The target was a TetR family transcriptional regulator from Pseudonocardia.

Target sequence: MESVGVDARETLLDVSLQLWADHGWRAVSLSTACALAGLEEKDFSDEFPKDDDLLCEVFDASTDVRASEVLVALESAEDGRSRWREAMKAYLRCLEDDPRHIAVMVEAIGSPILRTRRRSSYRGFAAVAASQATRSSADPRETRFAAHFALGGLTEITLAWLDPDTDVDREMMLELGSRLFEECLNSA

Starting minibinder sequence: SREEILFEVWDDIRELFGRFGKRLTKEQKKKLEKIALKLWRVVRNNLPDEELEEVVEEMEELQEEVEQ

Predicted starting complex, target first:
Amino acid sequence: MESVGVDARETLLDVSLQLWADHGWRAVSLSTACALAGLEEKDFSDEFPKDDDLLCEVFDASTDVRASEVLVALESAEDGRSRWREAMKAYLRCLEDDPRHIAVMVEAIGSPILRTRRRSSYRGFAAVAASQATRSSADPRETRFAAHFALGGLTEITLAWLDPDTDVDREMMLELGSRLFEECLNSA
Amino acid sequence: SREEILFEVWDDIRELFGRFGKRLTKEQKKKLEKIALKLWRVVRNNLPDEELEEVVEEMEELQEEVEQ
């Protein structure tokens, strides 16, 4: 039995992401996503035997998009440029280009199913951020602590930026947000 | 340890971009980006050491190619 095509799987994940954005994470089910996508459940039931498995994959795929864009920007920034400013620019662009990723990031907090996936994602981003701090003899536990603190702060200012009642704009995110993130990492 | 290997590979990725960034071919850049994404997935999904070893090997091969 051959696996389903890459296009069909990408379509399923895109429809599932749309369901999440429109109706929240509890709306994501294989039966509903397949019905909306015009796909057959039987083609995906081996990979997603439970709706939780599909939900986790949508979350992971969304995180991978952000990770890919941010990491490339961070790692490829030219000498003399603020690497963290370039990473923040990529982060903001990712959320602006597809706001459904915002829903995923925010709503995963309230999902017991996604708790472990969120923690894993934070550890992954913290490991990356810590590797980008100074390579001097700083205790690596302190650098990882600072990375987790900075990522929590980034999540909070992202929520503030998106809240029309707060006084946070894109320029503040880019300039002050990136500076505070970098300073937090380097404080250890 | 696994954690030390992870730190070293991330550091190697950063150094290759930094030291050789403008000298990397488009194809070498894509390979480096793919390695970074694989490493990210190893960490996020807590994949077994065999998967990490594959990433290390790919990174070593790319480093040798670039540094010659």

All structures and binding outcomes described here were computed, not measured.

The first candidate carried Trp40→Phe and Asn45→Asp in the binder's second helix. Relative to the starting design, the swaps strengthened the predicted association. The start had no reliable placement on the target, whereas Phe40 now packed against target Thr63, Ala67, Gly124 and Phe125, and Asp45 formed a salt bridge with target Arg117. A smaller ring and a complementary charge plausibly suited these sites, although their contributions were not separated. This candidate became the incumbent.

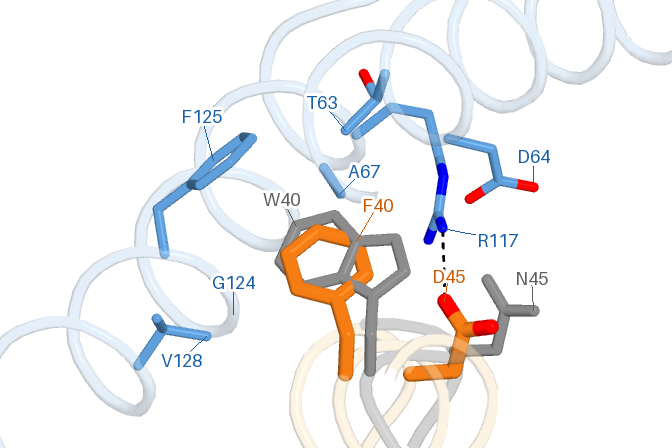
Trp40→Phe and Asn45→Asp near target Thr63, Ala67, Arg117 and Phe125, with old side chains gray, new ones orange and target residues blue. In every panel, a dashed line is a polar contact in that particular model; the description keeps to bonds found in a majority of the models.

With the incumbent as the baseline, Arg44→Gly and Asp45→Gly sharply lowered predicted affinity. Arg44 had formed a salt bridge with target Asp64, packed on Asp60, Ser120 and Ser121, and made a backbone hydrogen bond with Arg123, despite lying near the like-charged Arg117. The glycines removed two charged side chains and may have loosened the helix. No dependable pose remained.

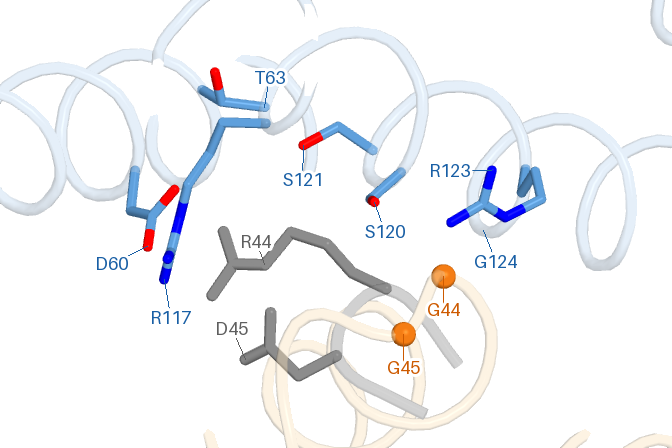
Arg44→Gly and Asp45→Gly near target Asp60, Arg117, Ser120 and Arg123.

Given Arg14→Phe and Arg41→Asn, the next candidate was expected to roughly equal the incumbent in binding. In the first helix, Arg14 had hydrogen-bonded to target Gln132 while lying close to the positive Arg83. Phe14 instead packed on Leu71, Leu74 and Gln132. Asn41 only grazed target Asp64, Arg41's salt-bridge partner, and the pose shifted, taking binder Val43 off target Gly124. Gains and losses may have cancelled, and the incumbent stayed.

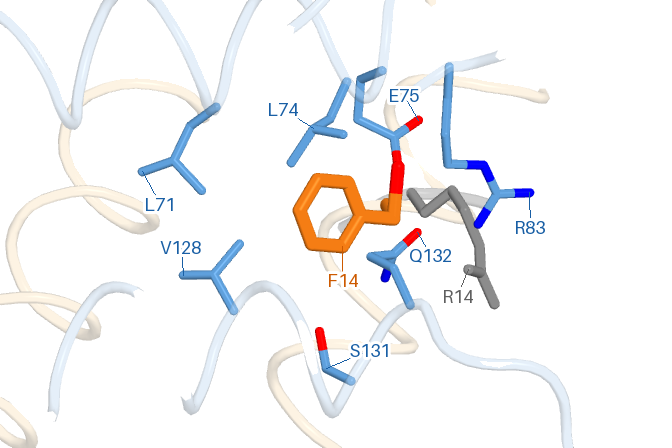
Arg14→Phe near target Leu71, Leu74, Arg83 and Gln132.

Arg14→Thr with Arg44→Leu seemed to diminish modelled affinity greatly. The candidate had no settled pose. Threonine was probably too short to reach target Gln132, and leucine offered bulk but no charge for target Asp64. Because position 14 had just accepted a neutral residue, position 44 was the likelier cause.

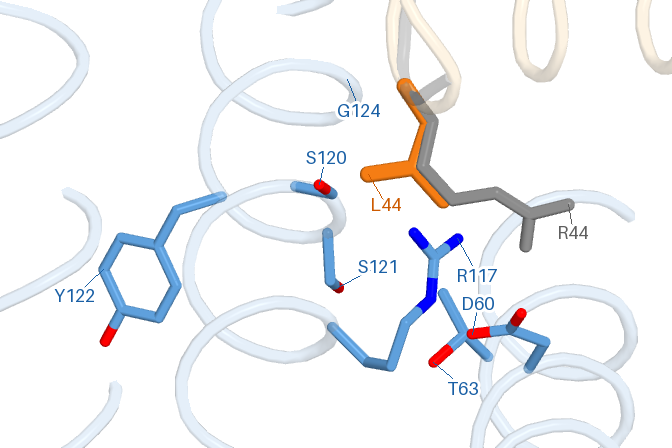
Arg44→Leu laid onto the earlier design's pose, near target Asp60, Arg117, Ser120 and Ser121.

Relative to the incumbent, Phe17→Met did not appreciably alter the predicted association. The ring, in the first helix, had rested on target Glu75 and Ser76, which methionine only brushed. That packing apparently mattered little in this background, and Phe17 was kept.

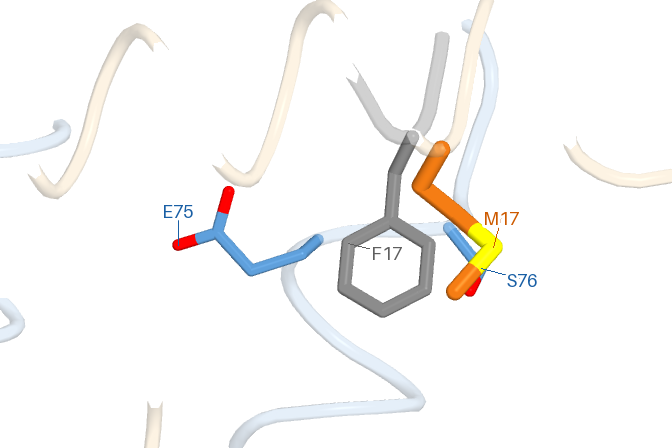
Phe17→Met near target Glu75 and Ser76.

Against the same baseline, Phe7→Asn and Met59→Ile raised predicted affinity. Phe7, early in the first helix, had packed on target Ser131, while Asn7 made only glancing contact. Position 59, in the third helix, had no persistent target contact with either side chain. The contacts did not explain the gain. Both swaps entered the incumbent.

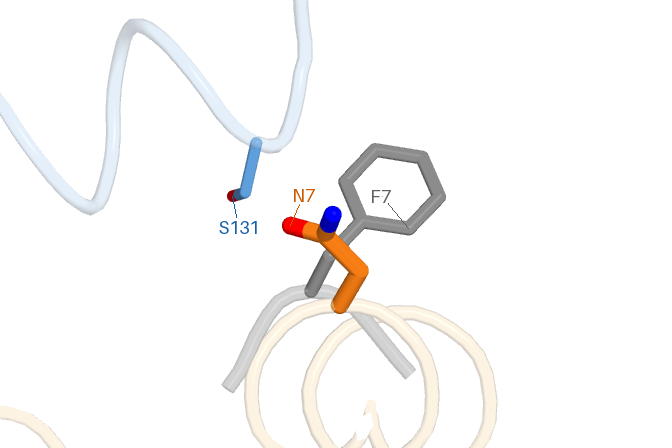
Phe7→Asn near target Ser131.

With Phe40→Lys and Arg44→Asp, the candidate was expected to fall far short of the incumbent in binding. No reliable pose was found. Lysine put a charge where the ring had covered a largely nonpolar target patch of Thr63, Ala67, Leu71, Gly124 and Phe125. Aspartate reversed the charge facing target Asp64. Either mismatch could have been enough.

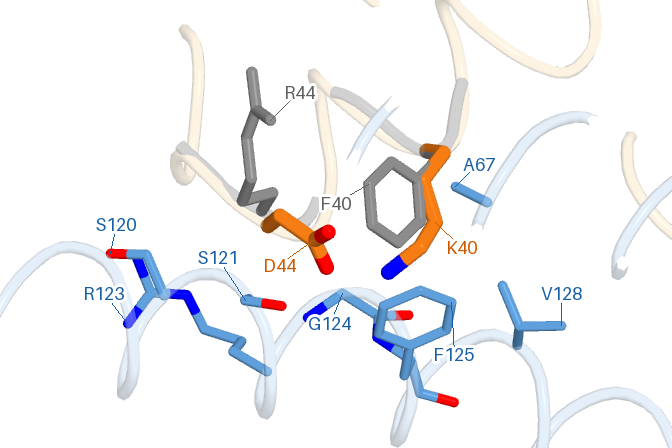
Phe40→Lys and Arg44→Asp laid onto the earlier design's pose, near target Ala67, Ser120, Gly124 and Phe125.

Asn46→Ser, in the loop after the second helix, seemed to leave modelled affinity intact. Serine formed a hydrogen bond with target Arg123, which asparagine had scarcely reached. Such a bond may do little more than replace one with water, and the swap was not retained.

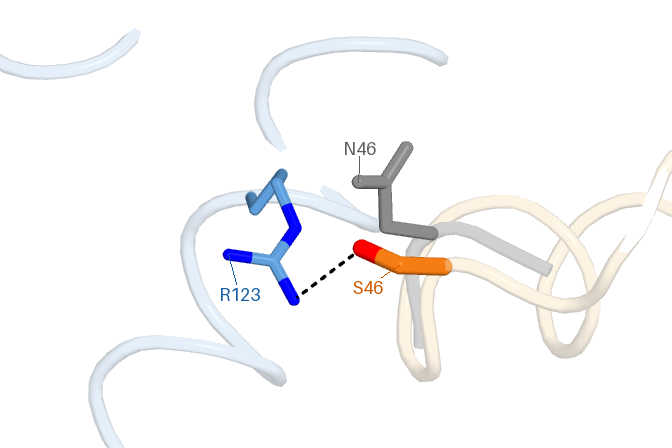
Asn46→Ser near target Arg123.

Compared with the incumbent, Asn7→Ser and Trp10→Phe weakened the predicted association. Trp10, in the first helix, had packed on target Leu71, Val128 and Ser131. Phe10 kept Ser131 but otherwise met Ala127, Ala130 and Arg144. Ser7 moved onto target Pro140, and binder Ala36 picked up target Leu71. These new contacts did not appear to compensate, though the loss could not be assigned to one swap.

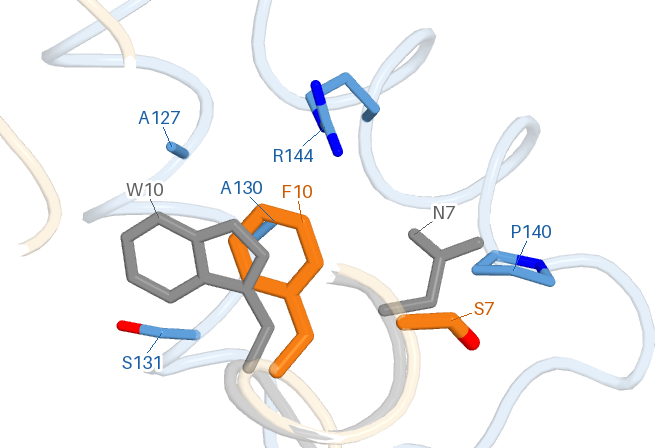
Trp10→Phe and Asn7→Ser near target Ala127, Ser131, Pro140 and Arg144, with the old binder laid onto the new pose.

Taking the incumbent as the baseline, Asn7→Ile and Leu37→Ile lowered predicted affinity. Ile7 lost the faint contact with target Ser131. In the second helix, Leu37 had packed on target Asp64, whereas Ile37 lay on Ala67 and Ser68, and binder Ile13 lost its packing on target Glu75. Branching close to the backbone may have altered how the helices sat. Neither swap was kept.

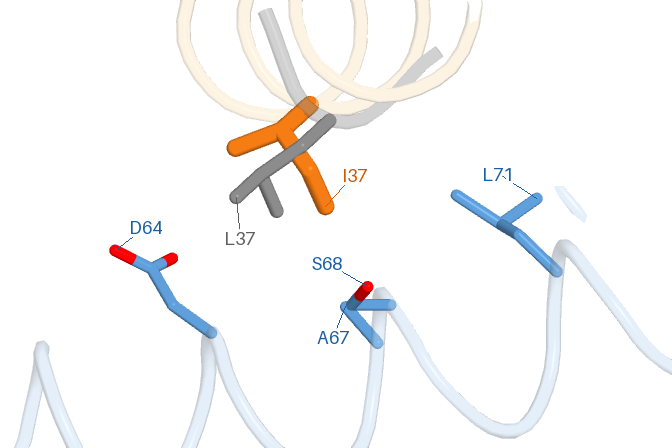
Leu37→Ile near target Asp64, Ala67 and Ser68.

Given Trp10→Tyr alone, the candidate was expected to surpass the incumbent in binding. Tyrosine kept the packing on target Val128 and Ser131 and exchanged Leu71 for Ala127. Elsewhere, binder Ile13 and Val43 lost contact with target Glu75 and Ala127, respectively, so the gain did not reflect more extensive packing. A smaller ring with a polar tip may have suited this partly polar surface. The candidate became the incumbent.

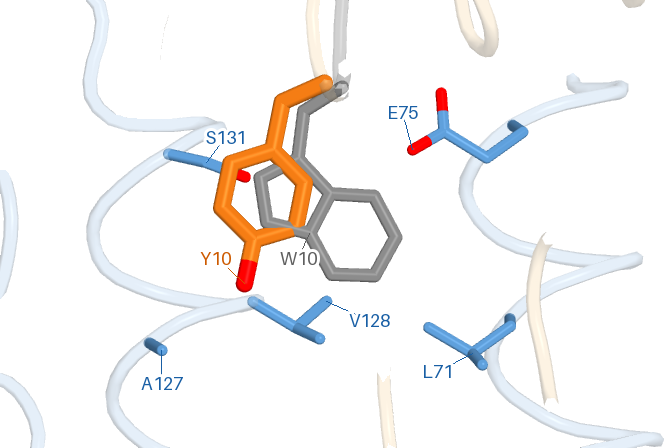
Trp10→Tyr near target Leu71, Ala127, Val128 and Ser131.

Phe17→Met with Arg44→Thr seemed to reduce modelled affinity severely. The pose became uncertain. Phe17 had by then been packing on target Val72 and Glu75, but its replacement alone had earlier been tolerated. This pointed mainly to Thr44, which was short, uncharged and unable to form a salt bridge with target Asp64.

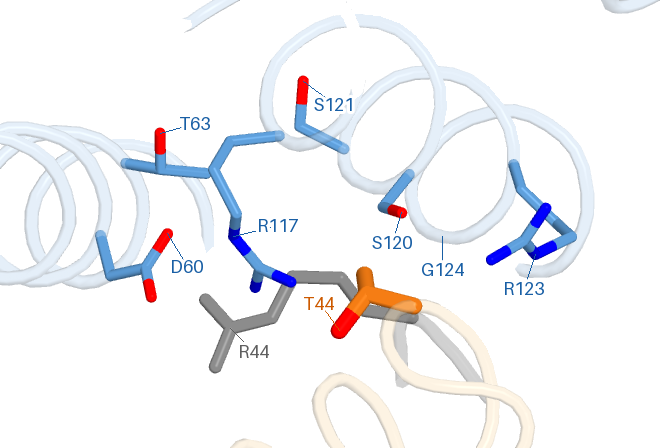
Arg44→Thr near target Asp60, Arg117, Ser120 and Arg123.

Relative to the incumbent, Phe17→Met and Gly21→Ser weakened the predicted association. Met17 kept target Glu75 but lost Val72, and binder Tyr10 lost target Val128. Position 21, further along the first helix, made no lasting target contact before or after. The ring at 17 may have mattered more now that it reached Val72, although an indirect effect of Ser21 was not excluded.

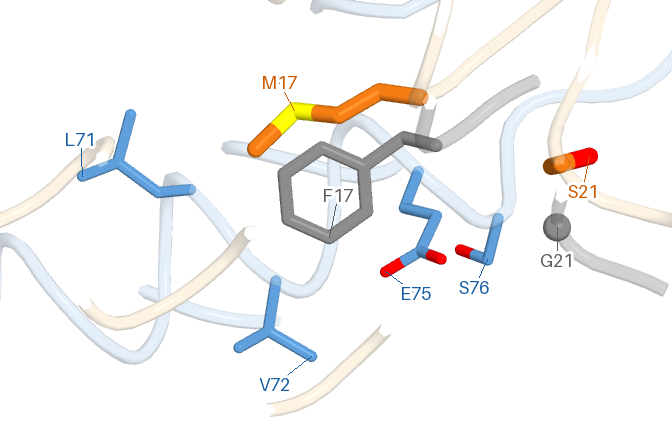
Phe17→Met and Gly21→Ser near target Val72 and Glu75.

Against the incumbent baseline, Glu33→Pro and Arg41→Gly lowered predicted affinity steeply. Pro33 added target Leu71 and Glu75 to Glu33's contact with Val72, but Gly41 gave up the salt bridge with target Asp64. The pose shifted, bringing binder Asn7, Tyr10 and Ile13 onto target Pro140, Arg144 and Ser131, respectively. Tyr10 left target Val128, Leu37 left Asp64, and Arg14 lost its hydrogen bond to the Ser131 backbone. Losing the bridge had been tolerated with Asn41, so two helix-disfavoring residues in the second helix may have done much of the damage.

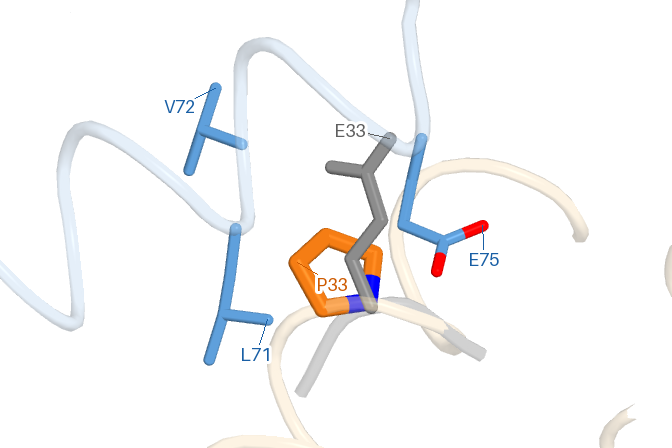
Glu33→Pro near target Leu71, Val72 and Glu75, with the old binder laid onto the new pose.

With Arg14→Met and Phe17→Met, the candidate was expected to fall short of the incumbent in binding. Met14 removed the like-charge pairing with target Arg83 and packed on Leu74, but lost the hydrogen bond to the Ser131 backbone. Met17 again held target Glu75 without Val72. The lost contacts apparently outweighed these gains and binder Val43's renewed packing on target Ala127.

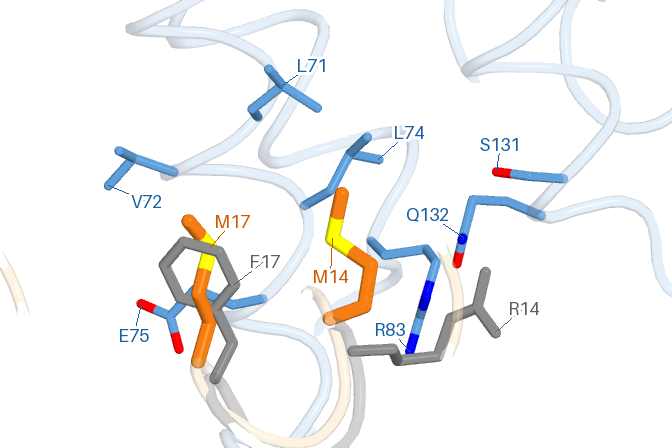
Arg14→Met and Phe17→Met near target Val72, Leu74, Arg83 and Ser131.

Tyr10→Glu with Arg44→Thr seemed to diminish modelled affinity drastically. Once more, no pose could be trusted. Glutamate replaced the ring that had covered target Ala127, Val128 and Ser131, and threonine again removed the positive charge beside target Asp64. Both probably hurt, but their shares were unresolved.

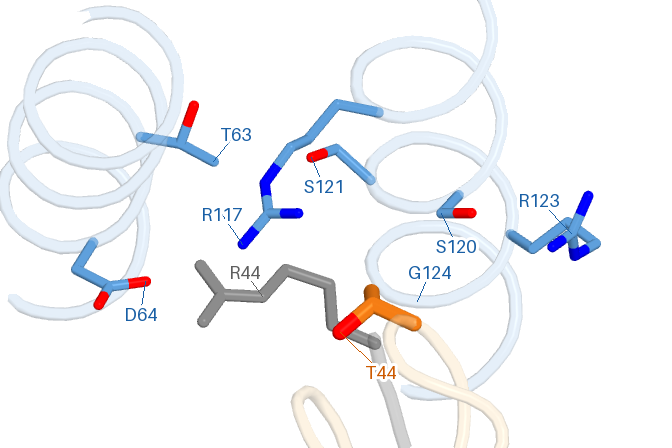
Arg44→Thr near target Asp64, Arg117, Ser120 and Arg123.

Relative to the incumbent, Ala36→Tyr and Arg44→Lys strengthened the predicted association. Ala36, in the second helix, had hardly reached target Leu71, whereas Tyr36 packed on Leu71 and Glu75 and hydrogen-bonded to the latter. Lys44 moved the salt bridge from target Asp64 to Asp60, still lay near Arg117, packed on Ser120 and made backbone hydrogen bonds with Ser120 and Arg123. Binder Phe40 regained target Leu71, while Val43 lost a backbone hydrogen bond with target Arg123. Tyrosine plausibly filled unused space while lysine preserved the charge, though neither was tested alone. Both swaps were kept.

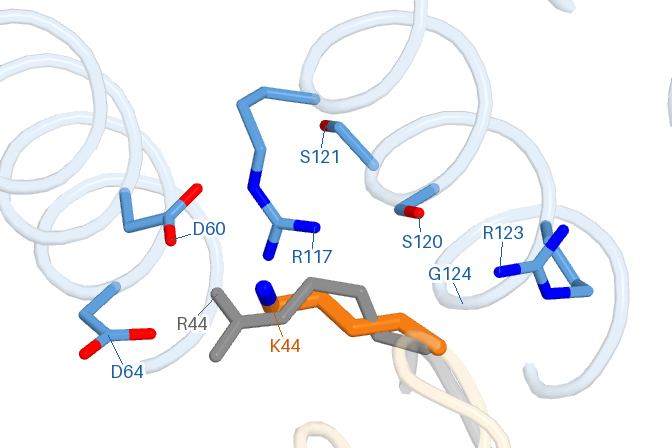
Arg44→Lys near target Asp60, Asp64, Ser120 and Arg123.

That candidate was the best overall, with a confidently modelled interface and far better predicted binding than the start. It carried Phe7→Asn, Trp10→Tyr, Ala36→Tyr, Trp40→Phe, Arg44→Lys, Asn45→Asp and Met59→Ile.

Final sequence: SREEILNEVYDDIRELFGRFGKRLTKEQKKKLEKIYLKLFRVVKDNLPDEELEEVVEEIEELQEEVEQ

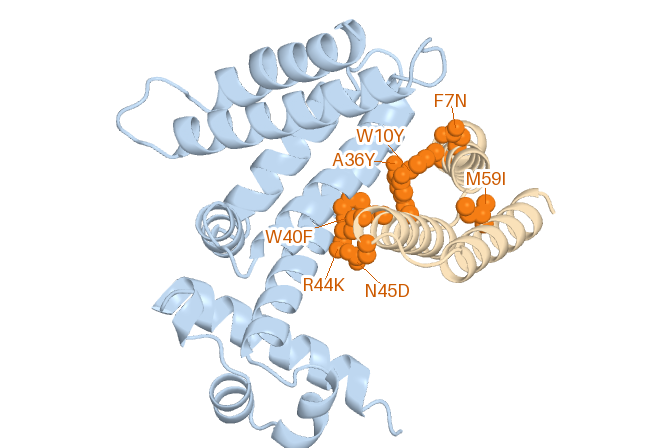
The final complex, with the target pale blue, the binder pale orange and side chains differing from the start as orange spheres.

For this target, the predictions favored a binder with aromatic packing flanked by complementary charges. On the second helix, Phe40 covered the target patch around Ala67, Leu71 and Phe125, and Tyr36 offered a ring to Leu71 and a hydrogen bond to Glu75. Position 44 appeared to need a long, positive side chain, lysine or arginine, for target Asp60 or Asp64. Binder Arg41 and Leu37 also engaged target Asp64, and Asp45 paired with target Arg117.

On the first helix, the predictions favored tyrosine at 10 against target Ala127 and Ser131 and, less firmly, phenylalanine at 17 against Val72 and Glu75 and arginine at 14 for the Ser131 backbone. Binder Glu3 and Asp11 formed salt bridges with target Arg144 and Arg135, but were never varied. The predictions disfavored neutral or acidic residues at 44, charged residues at 10 or 40, and glycine or proline in the second helix, although all of this evidence came from paired swaps.